Designing a minibinder against FtsE

The target was the cell division ATP-binding protein FtsE from Alphaproteobacteria. Its site posed a problem of mixed chemistry, with nonpolar side chains lying among charged groups and exposed loop backbone. Covering nonpolar surface favors association, but a polar group stripped of water needs a new partner, so a binder had to do one job without neglecting the other.

Target sequence: MIELEQVAYGYGTGTLLSGVTMSLAQGSFHFLTGPSGAGKTTLMKLCYGELVAEQGSVALFGQNVREMQRDDVADVRRRIGVVHQDCQFLDHLSLAENIMLPLTVSGRALHDPSELQELLAWVGLERQAHAKPPELSGGERQRAALARAVIMSPDVILADEPTGNVDWEMSVRLLQLLVELNRMGKTVMIATHDMNLIRSAKSQVQARVLRISNHQVASAGADL

Starting binder, 63 residues: QDRILEVFREYYDYLRRQNDDSDDDDDDDQDVLFEQIMRFFFKNLGISPDEVLDLLYRVRRRR

In silico complex, binder last:
Amino acid sequence: MIELEQVAYGYGTGTLLSGVTMSLAQGSFHFLTGPSGAGKTTLMKLCYGELVAEQGSVALFGQNVREMQRDDVADVRRRIGVVHQDCQFLDHLSLAENIMLPLTVSGRALHDPSELQELLAWVGLERQAHAKPPELSGGERQRAALARAVIMSPDVILADEPTGNVDWEMSVRLLQLLVELNRMGKTVMIATHDMNLIRSAKSQVQARVLRISNHQVASAGADL
Amino acid sequence: QDRILEVFREYYDYLRRQNDDSDDDDDDDQDVLFEQIMRFFFKNLGISPDEVLDLLYRVRRRR
């Protein structure tokens, strides 16, 4: 659960977001839409704690971001999986090793070693487990980024333009994977300006649509 | 715990090698490297900014 109350942010010199009040309830599915440059990525960064609100408050799982200690930040951040449009990997590690990184760096292990193979099969990458990231297509890298984002079984998945660099077929596949996570009880928000993707999702999940315009976030409601 | 330091060191060394293709006597390149490391670890792996700073300090001490 992620809660924003009267949040403002503008990178010190301007106003990009102002008076933003919104929440991501447990098990909800949201799209975040708006014109390029309207603040979608900035809002996402506030939601996973990369940025601290200049005004107002952000609470992650009931904990105010400004009041969190170092150990609290790490604990909270592990409960949030983030998929970026411009996904990054460690090019000297195999795909499997990259996907395992959240476990590796936290000193944790999979409950069952077969879980990695199941995850790879779920995202359609079982044959690429030993490949290095530069050998992969954009669609393969995005599915790998999703696998990495979910291997710790987070409560919330935030995807920032996850289909921006892939064709429509792969966009639908990524959407389907995110819908499946939501059906398992995960909270999902997808930032996108692709209205066809949003329309495609409506037959599969009860999605709410949030729109950024004029520095504010509002429910789009039945307009979409 | 020591596993996170190994991963961090490998990435730190990887990024330094990419920057060594230019003649690097500029502290601004270290600030860029630092920003890249902070961004990768927090955004992709959920490692807090303070924890990334601790890891960077530990890696640099061995130099």

All structures and effects on binding described here were computational judgments from a predictive model, not measurements. Each mutant was compared with the parent sequence, meaning the best design up to that point.

1. The first mutant combined F40E and L45N in the binder's third helix with G46N in the following loop. The starting design could not be placed reliably on the target, so the old residues had no assignable contacts. As far as predicted binding went, the mutations were detrimental. The mutant also lacked a reliable placement, leaving the cause uncertain, although it had given up hydrophobic side chains of the kind that often anchor an interface.

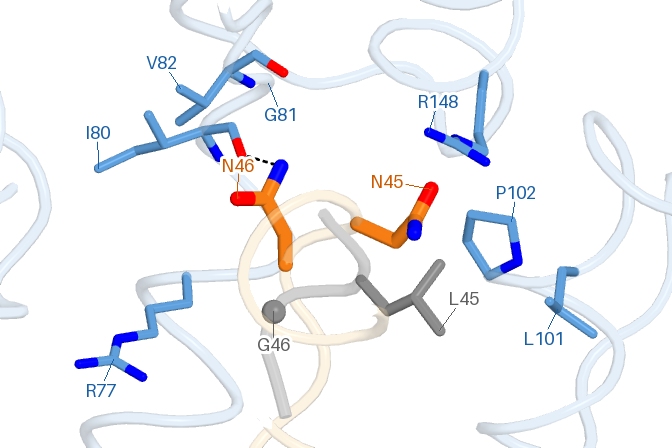
Binder mutations L45N and G46N near target R77, L101, P102 and R148, with old side chains in gray, new ones in orange and target residues in blue, as in all the close-ups. Each close-up shows one of several predicted models, with close polar atoms joined by dashes; the text goes by what most predictions agree on, which may be fewer bonds.

2. Y11F in the first helix and K43F in the third replaced residues whose partners were likewise unknown. With these mutations, the binder was predicted to hold the target less firmly. It had lost a hydroxyl and a positive charge, but with no dependable model of the complex, neither could be blamed.

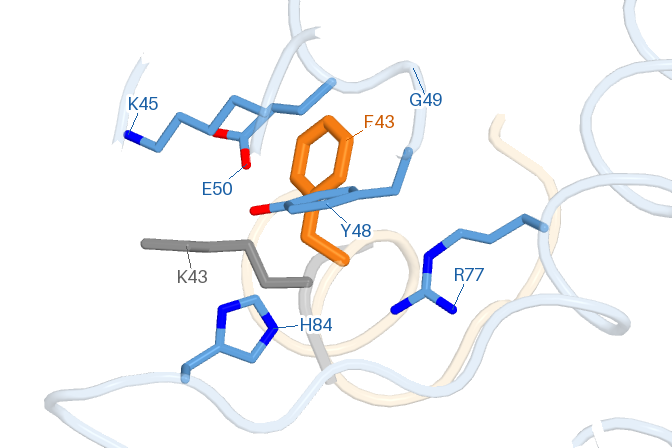
Binder mutation K43F with target K45, E50, R77 and H84.

3. F42Y in the third helix was paired with E51Y in the fourth, again at positions without known contacts. When these entered the parent sequence, predicted binding improved, and a credible complex emerged. Y42 hydrogen-bonded to the backbone of target G49 and E50 and lay against E50 and R77, while its own backbone bonded to R77. Y51 rested on target R70. The added hydroxyl at position 42 plausibly helped by satisfying exposed loop backbone, though the mutations were not tested separately. Both were carried forward.

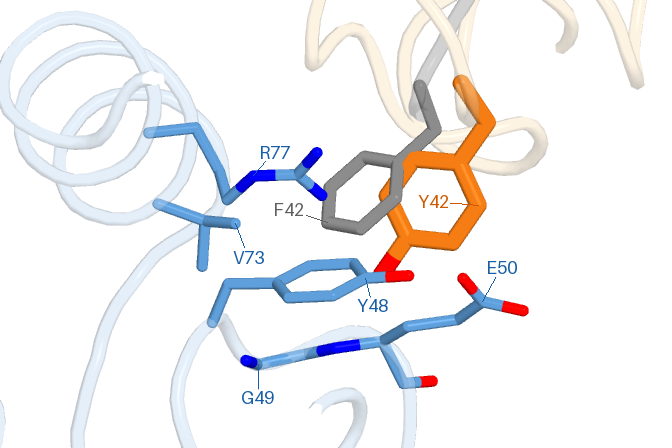
Binder mutation F42Y with target G49, E50, V73 and R77.

4. The next mutant carried R3P, K43R, D54F and R62E. Binder R3 had touched target T104 and G107, K43 had contacted H84 and bonded to it through the main chain, D54 had formed a salt bridge with R70, and R62 had no lasting partner. For computed binding, the set was beneficial, and it was kept. R43 formed a salt bridge with target D86, touched E50, and hydrogen-bonded to H84 and, through its backbone, R77. P3 met target V105, while F54 and E62 made no stable contact. Elsewhere, binder V7 reached target L101 and binder S48 reached R70. Arginine's broad guanidinium group may have suited this polar patch well enough to offset the lost salt bridge.

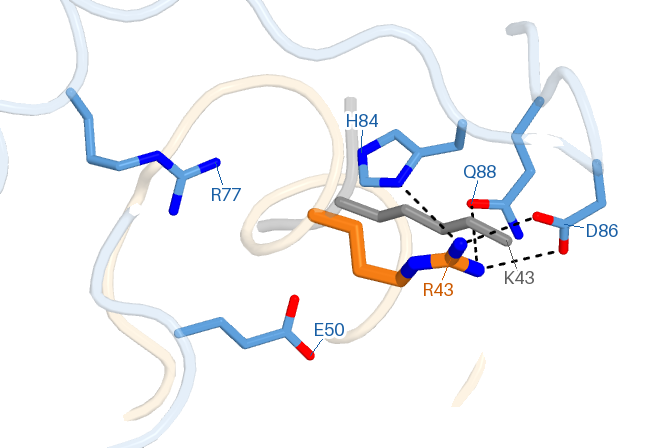
Binder mutation K43R with target E50, R77, H84, D86 and Q88.

5. R39Q, F40L and L45Q all altered the third helix. R39 had grazed target Q88, F40 had nestled against Q88, F89, L90 and L101, and L45 had covered L101, P102 and V105. The mutant was predicted to grip the target far less firmly, and it could no longer be positioned with confidence. A smaller side chain at 40 and a polar one at 45 probably left this hydrophobic surface poorly covered.

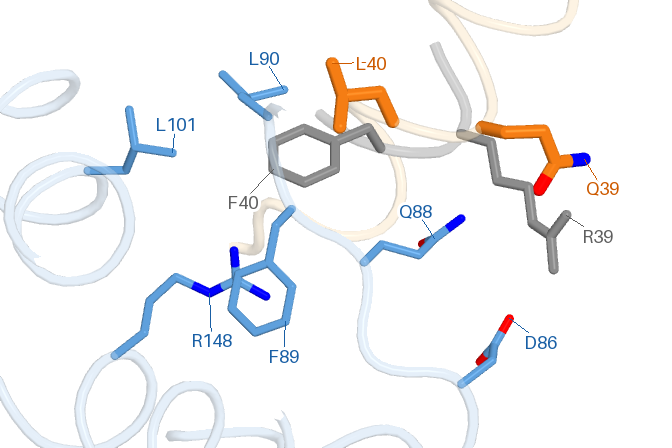
Binder mutations F40L and R39Q, laid onto the earlier design's pose, with target Q88, F89, L90 and L101.

6. N19Y, in a loop, came with D29K and Q30I in the third helix. None of the old residues had engaged the target consistently. On their introduction, modelled binding improved, and the mutant became the parent sequence. The new residues made no lasting contact either. Binder R43 lost its side-chain hydrogen bond to target H84 and approached the like-charged K45, and binder N44 lost its bond to target Q88. The contacts therefore did not explain the gain.

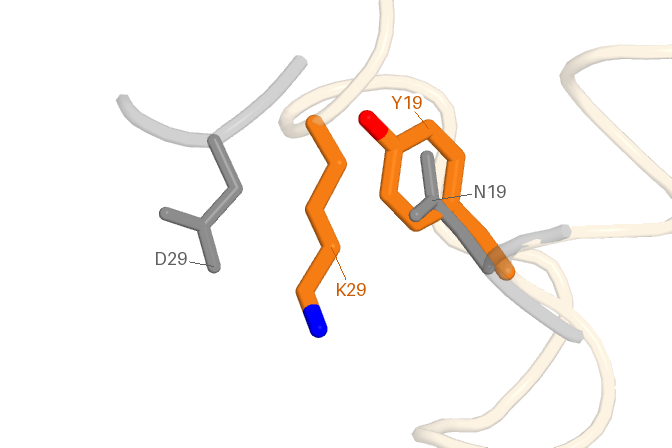
Binder mutations N19Y and D29K, with no target residue close enough to be drawn.

7. V7Q and F40I changed the first and third helices. V7 had lain against target L101 and V105, and F40 against Q88, F89, L90 and L101. In terms of predicted binding, the pair was severely detrimental, and no trustworthy complex remained. Glutamine would have brought an amide to nonpolar surface, and isoleucine lacked phenylalanine's flat ring and reach. Either could have caused the loss.

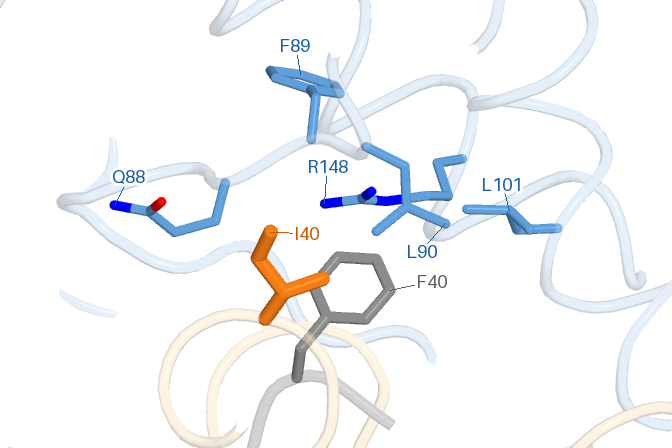
Binder mutation F40I with target Q88, F89, L90 and L101.

8. This mutant combined E10N, Y42V, R43L and L45I. E10 had brushed target H92, and Y42 had bonded to the G49 backbone and touched E50. R43 had lain against H84 and now formed its salt bridge with E50, while L45 had covered L101, P102 and V105. With these mutations, the binder was expected to hold the target much more weakly, and its placement became uncertain. Valine and leucine could not supply the side-chain polar bonds of Y42 and R43, a likely cost, and isoleucine's different branching may have fitted poorly at 45.

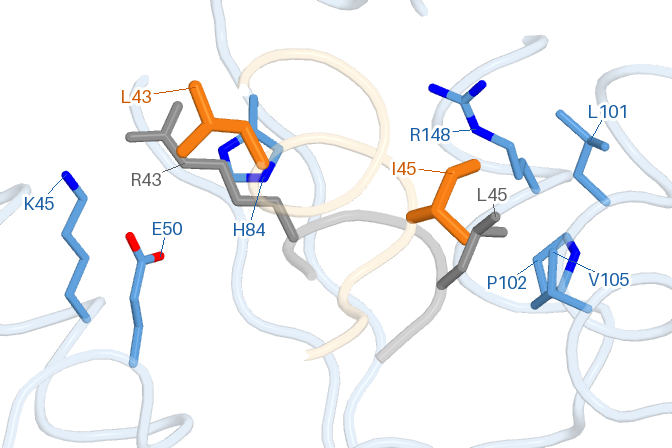
Binder mutations R43L and L45I with target E50, H84, L101, P102 and V105.

9. I4R in the first helix accompanied S48T in the loop before the fourth. I4 had touched target V105, and S48 had only skimmed R70. Once the pair was introduced, predicted binding improved, and both were retained. R4 still touched V105, while T48 settled against target R70 and V73. Binder D50 gained a salt bridge with R70, although binder V7 and F40 lost contact with target L101. Threonine's extra methyl group may have filled space that serine left open.

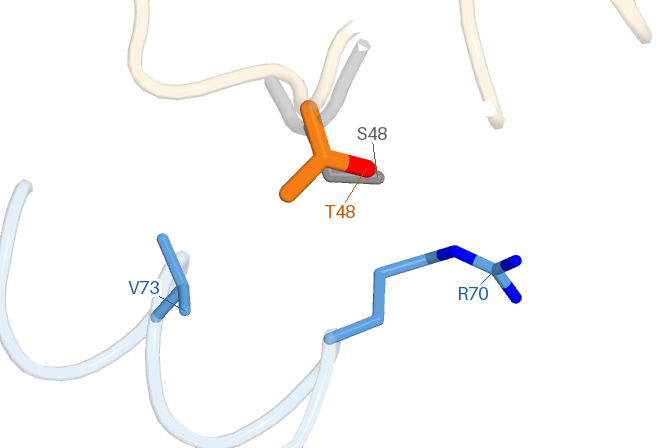
Binder mutation S48T with target R70 and V73.

10. P3I, Y14H, L45F and D50E each replaced a contacting residue. P3 had met target V105 and G107, Y14 had met D91 and H92, L45 had covered L101, P102 and V105, and D50 had paired with R70. For computed binding, the combination was strongly detrimental, leaving no reliable binding geometry. Phenylalanine may have been too bulky at 45, which would suggest that shape mattered as well as hydrophobicity, but the other mutations could have contributed.

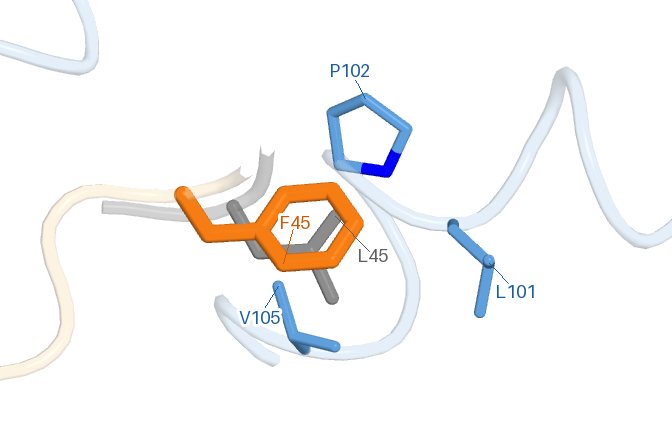
Binder mutation L45F with target L101, P102 and V105.

11. R4L, Y11N and Y57E were made together. R4 had touched target V105, Y11 had lain across L90 and H92, and Y57 had no regular partner. The resulting binder was predicted to hold the target far less firmly. L4 kept the V105 contact, N11 reached only L90, and E57 stayed clear. Binder P3 also lost target V105 and G107. The first helix seemed less well seated, but these modest changes did not identify the cause of so large a decline.

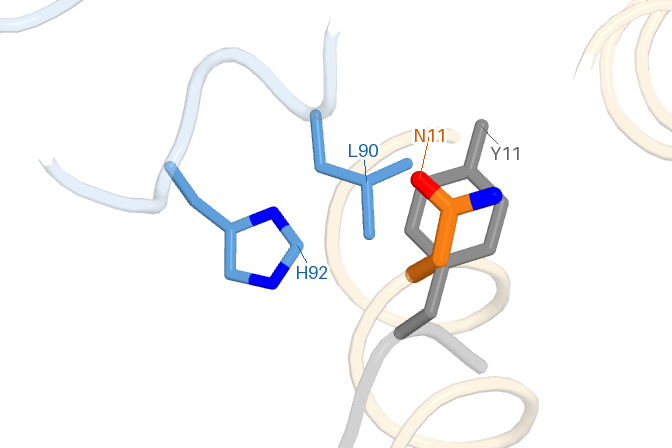
Binder mutation Y11N with target L90 and H92.

12. The next mutations were E10K, F40I and I47V. E10 had marginal contact with target H92, F40 had rested on Q88, F89 and L90, and the loop residue I47 had touched V105. When they were introduced, predicted binding declined sharply, and the model found no convincing complex. F40I had now appeared in failing mutants with different companions, strengthening the case for the aromatic ring. Shortening I47 may also have uncovered target V105.

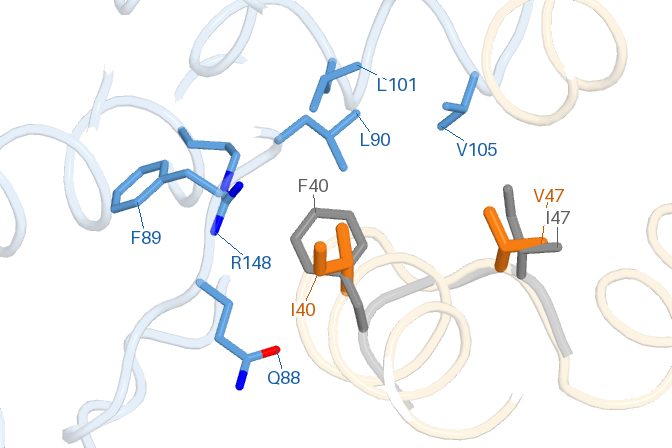
Binder mutations F40I and I47V with target Q88, F89, L90 and V105.

13. P3M, R4K, E10Q and Y11W all fell in the first helix. P3 had contacted target V105 and G107, R4 had contacted V105, E10 had grazed H92, and Y11 had covered L90 and H92. As far as modelled binding went, they were highly detrimental. M3 now met target T104 and V105, and K4 met only T104, while Q10 and W11 kept their predecessors' partners. The start of the helix may have shifted, but the contacts offered little explanation for the size of the loss.

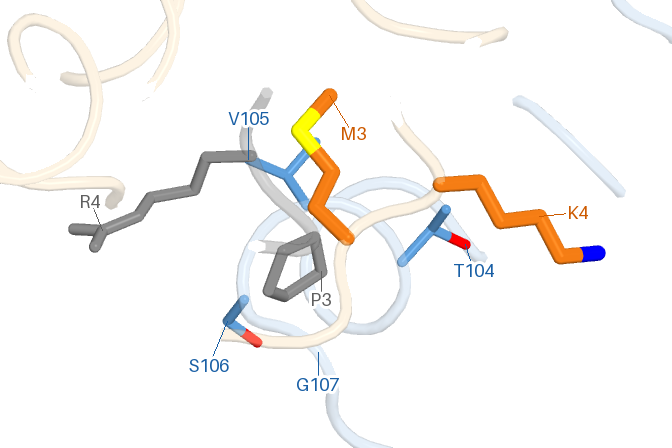
Binder mutations P3M and R4K with target T104, V105 and G107.

14. R4L was tried again, with F8V in the first helix and D24L in the second. R4 had touched target V105, whereas F8 and D24 had no persistent contacts. With this set, the binder was predicted to hold the target more firmly, and all were carried forward. L4 lay against V105, a natural nonpolar pairing, and V8 and L24 stayed off the target. Binder F40 regained target L101, and binder R43 and N44 hydrogen-bonded to Q88, although P3 left V105 and R43 left E50. A slight reseating of the third helix may have helped, but no single mutation could be credited.

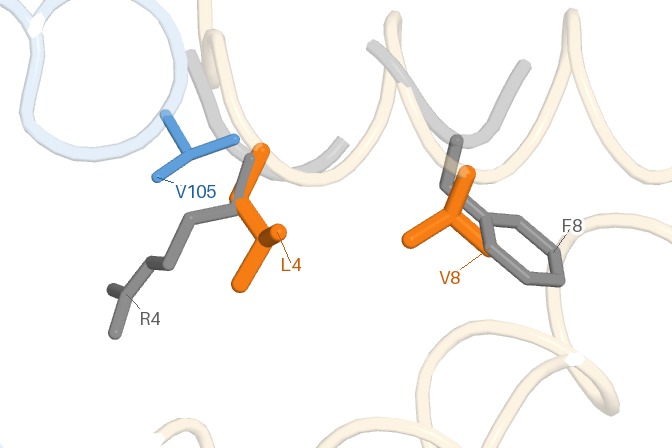
Binder mutations R4L and F8V with target V105.

15. Y11N returned alongside D21G in the second helix and R39N in the third. Y11 had covered target L90 and H92, while D21 and R39 had no steady partners. When these entered the parent sequence, predicted binding held roughly steady, and they were not adopted. N11 touched only H92, G21 made no stable contact, and N39 brushed target Q88. Since this mutant tolerated both L4 and N11, the loss in mutant 11 may have arisen from Y57E or from the different background.

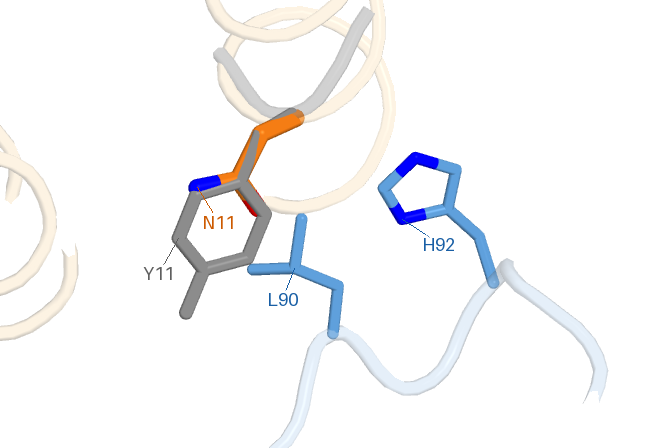
Binder mutation Y11N with target L90 and H92.

16. F41V and L45Q in the third helix were combined with Y51I in the fourth. F41 had lightly touched target V105, L45 had covered L101, P102 and V105, and Y51 had rested on R70. For predicted binding, the mutations were severely detrimental, and the binder lost its defined position. As in mutant 5, glutamine probably suited the nonpolar patch poorly, though the loss of the aromatic rings may also have mattered.

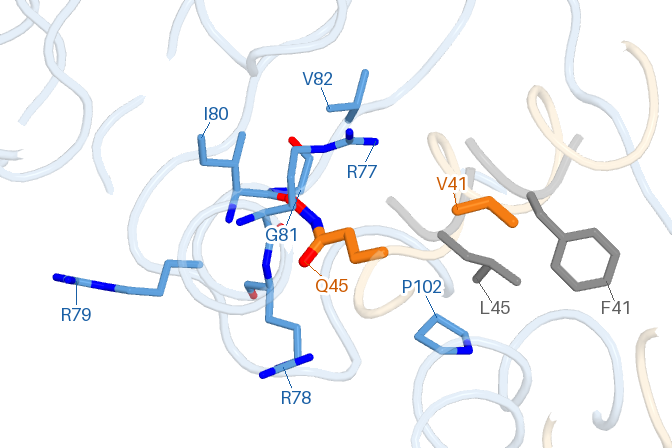
Binder mutations L45Q and F41V with target R77, V82 and P102.

Mutant 14 was the best design overall, with a confidently modelled interface and far better predicted binding than the start.

Final sequence: QDPLLEVVREYYDYLRRQYDDSDLDDDDKIDVLFEQIMRFFYRNLGITPDYVLFLLYRVRRER

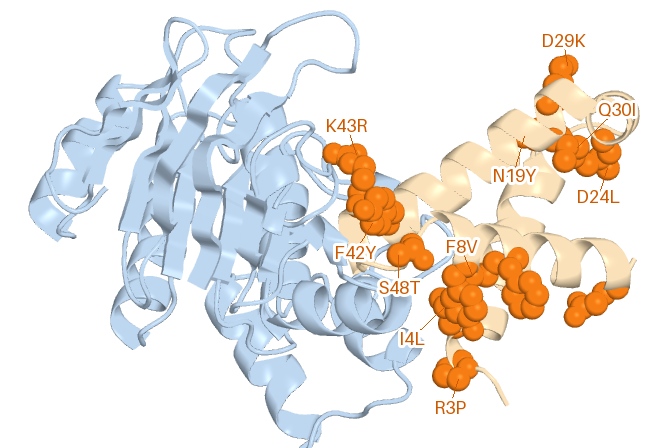
The whole final complex, with the target in pale blue, the binder in pale orange and side chains that differ from the start as orange spheres.

The predictions favored a well-fitted hydrophobic center, with binder F40 against target Q88, F89, L90 and L101, and binder L45 against L101, P102 and V105. The aliphatic side chains of binder L4, V7 and I47 also gathered around target V105. Every mutant that replaced F40 or L45 fared worse, even with another hydrophobic residue, although each carried other mutations too.

Beside this center, the predictions favored polar groups with matched partners. Binder Y42 bonded to the backbone of target G49 and E50, binder R43 engaged H84, D86 and Q88, and binder N44 bonded to Q88 and R148. At the edges, binder T48 and Y51 covered target R70, with T48 also reaching V73, while binder Y11 and Y14 lay around target H92. The ring at position 11 appeared dispensable in at least one background. The changes to avoid, on this computed evidence, were polar or differently shaped side chains at 40 and 45, and purely hydrophobic ones at 42 and 43.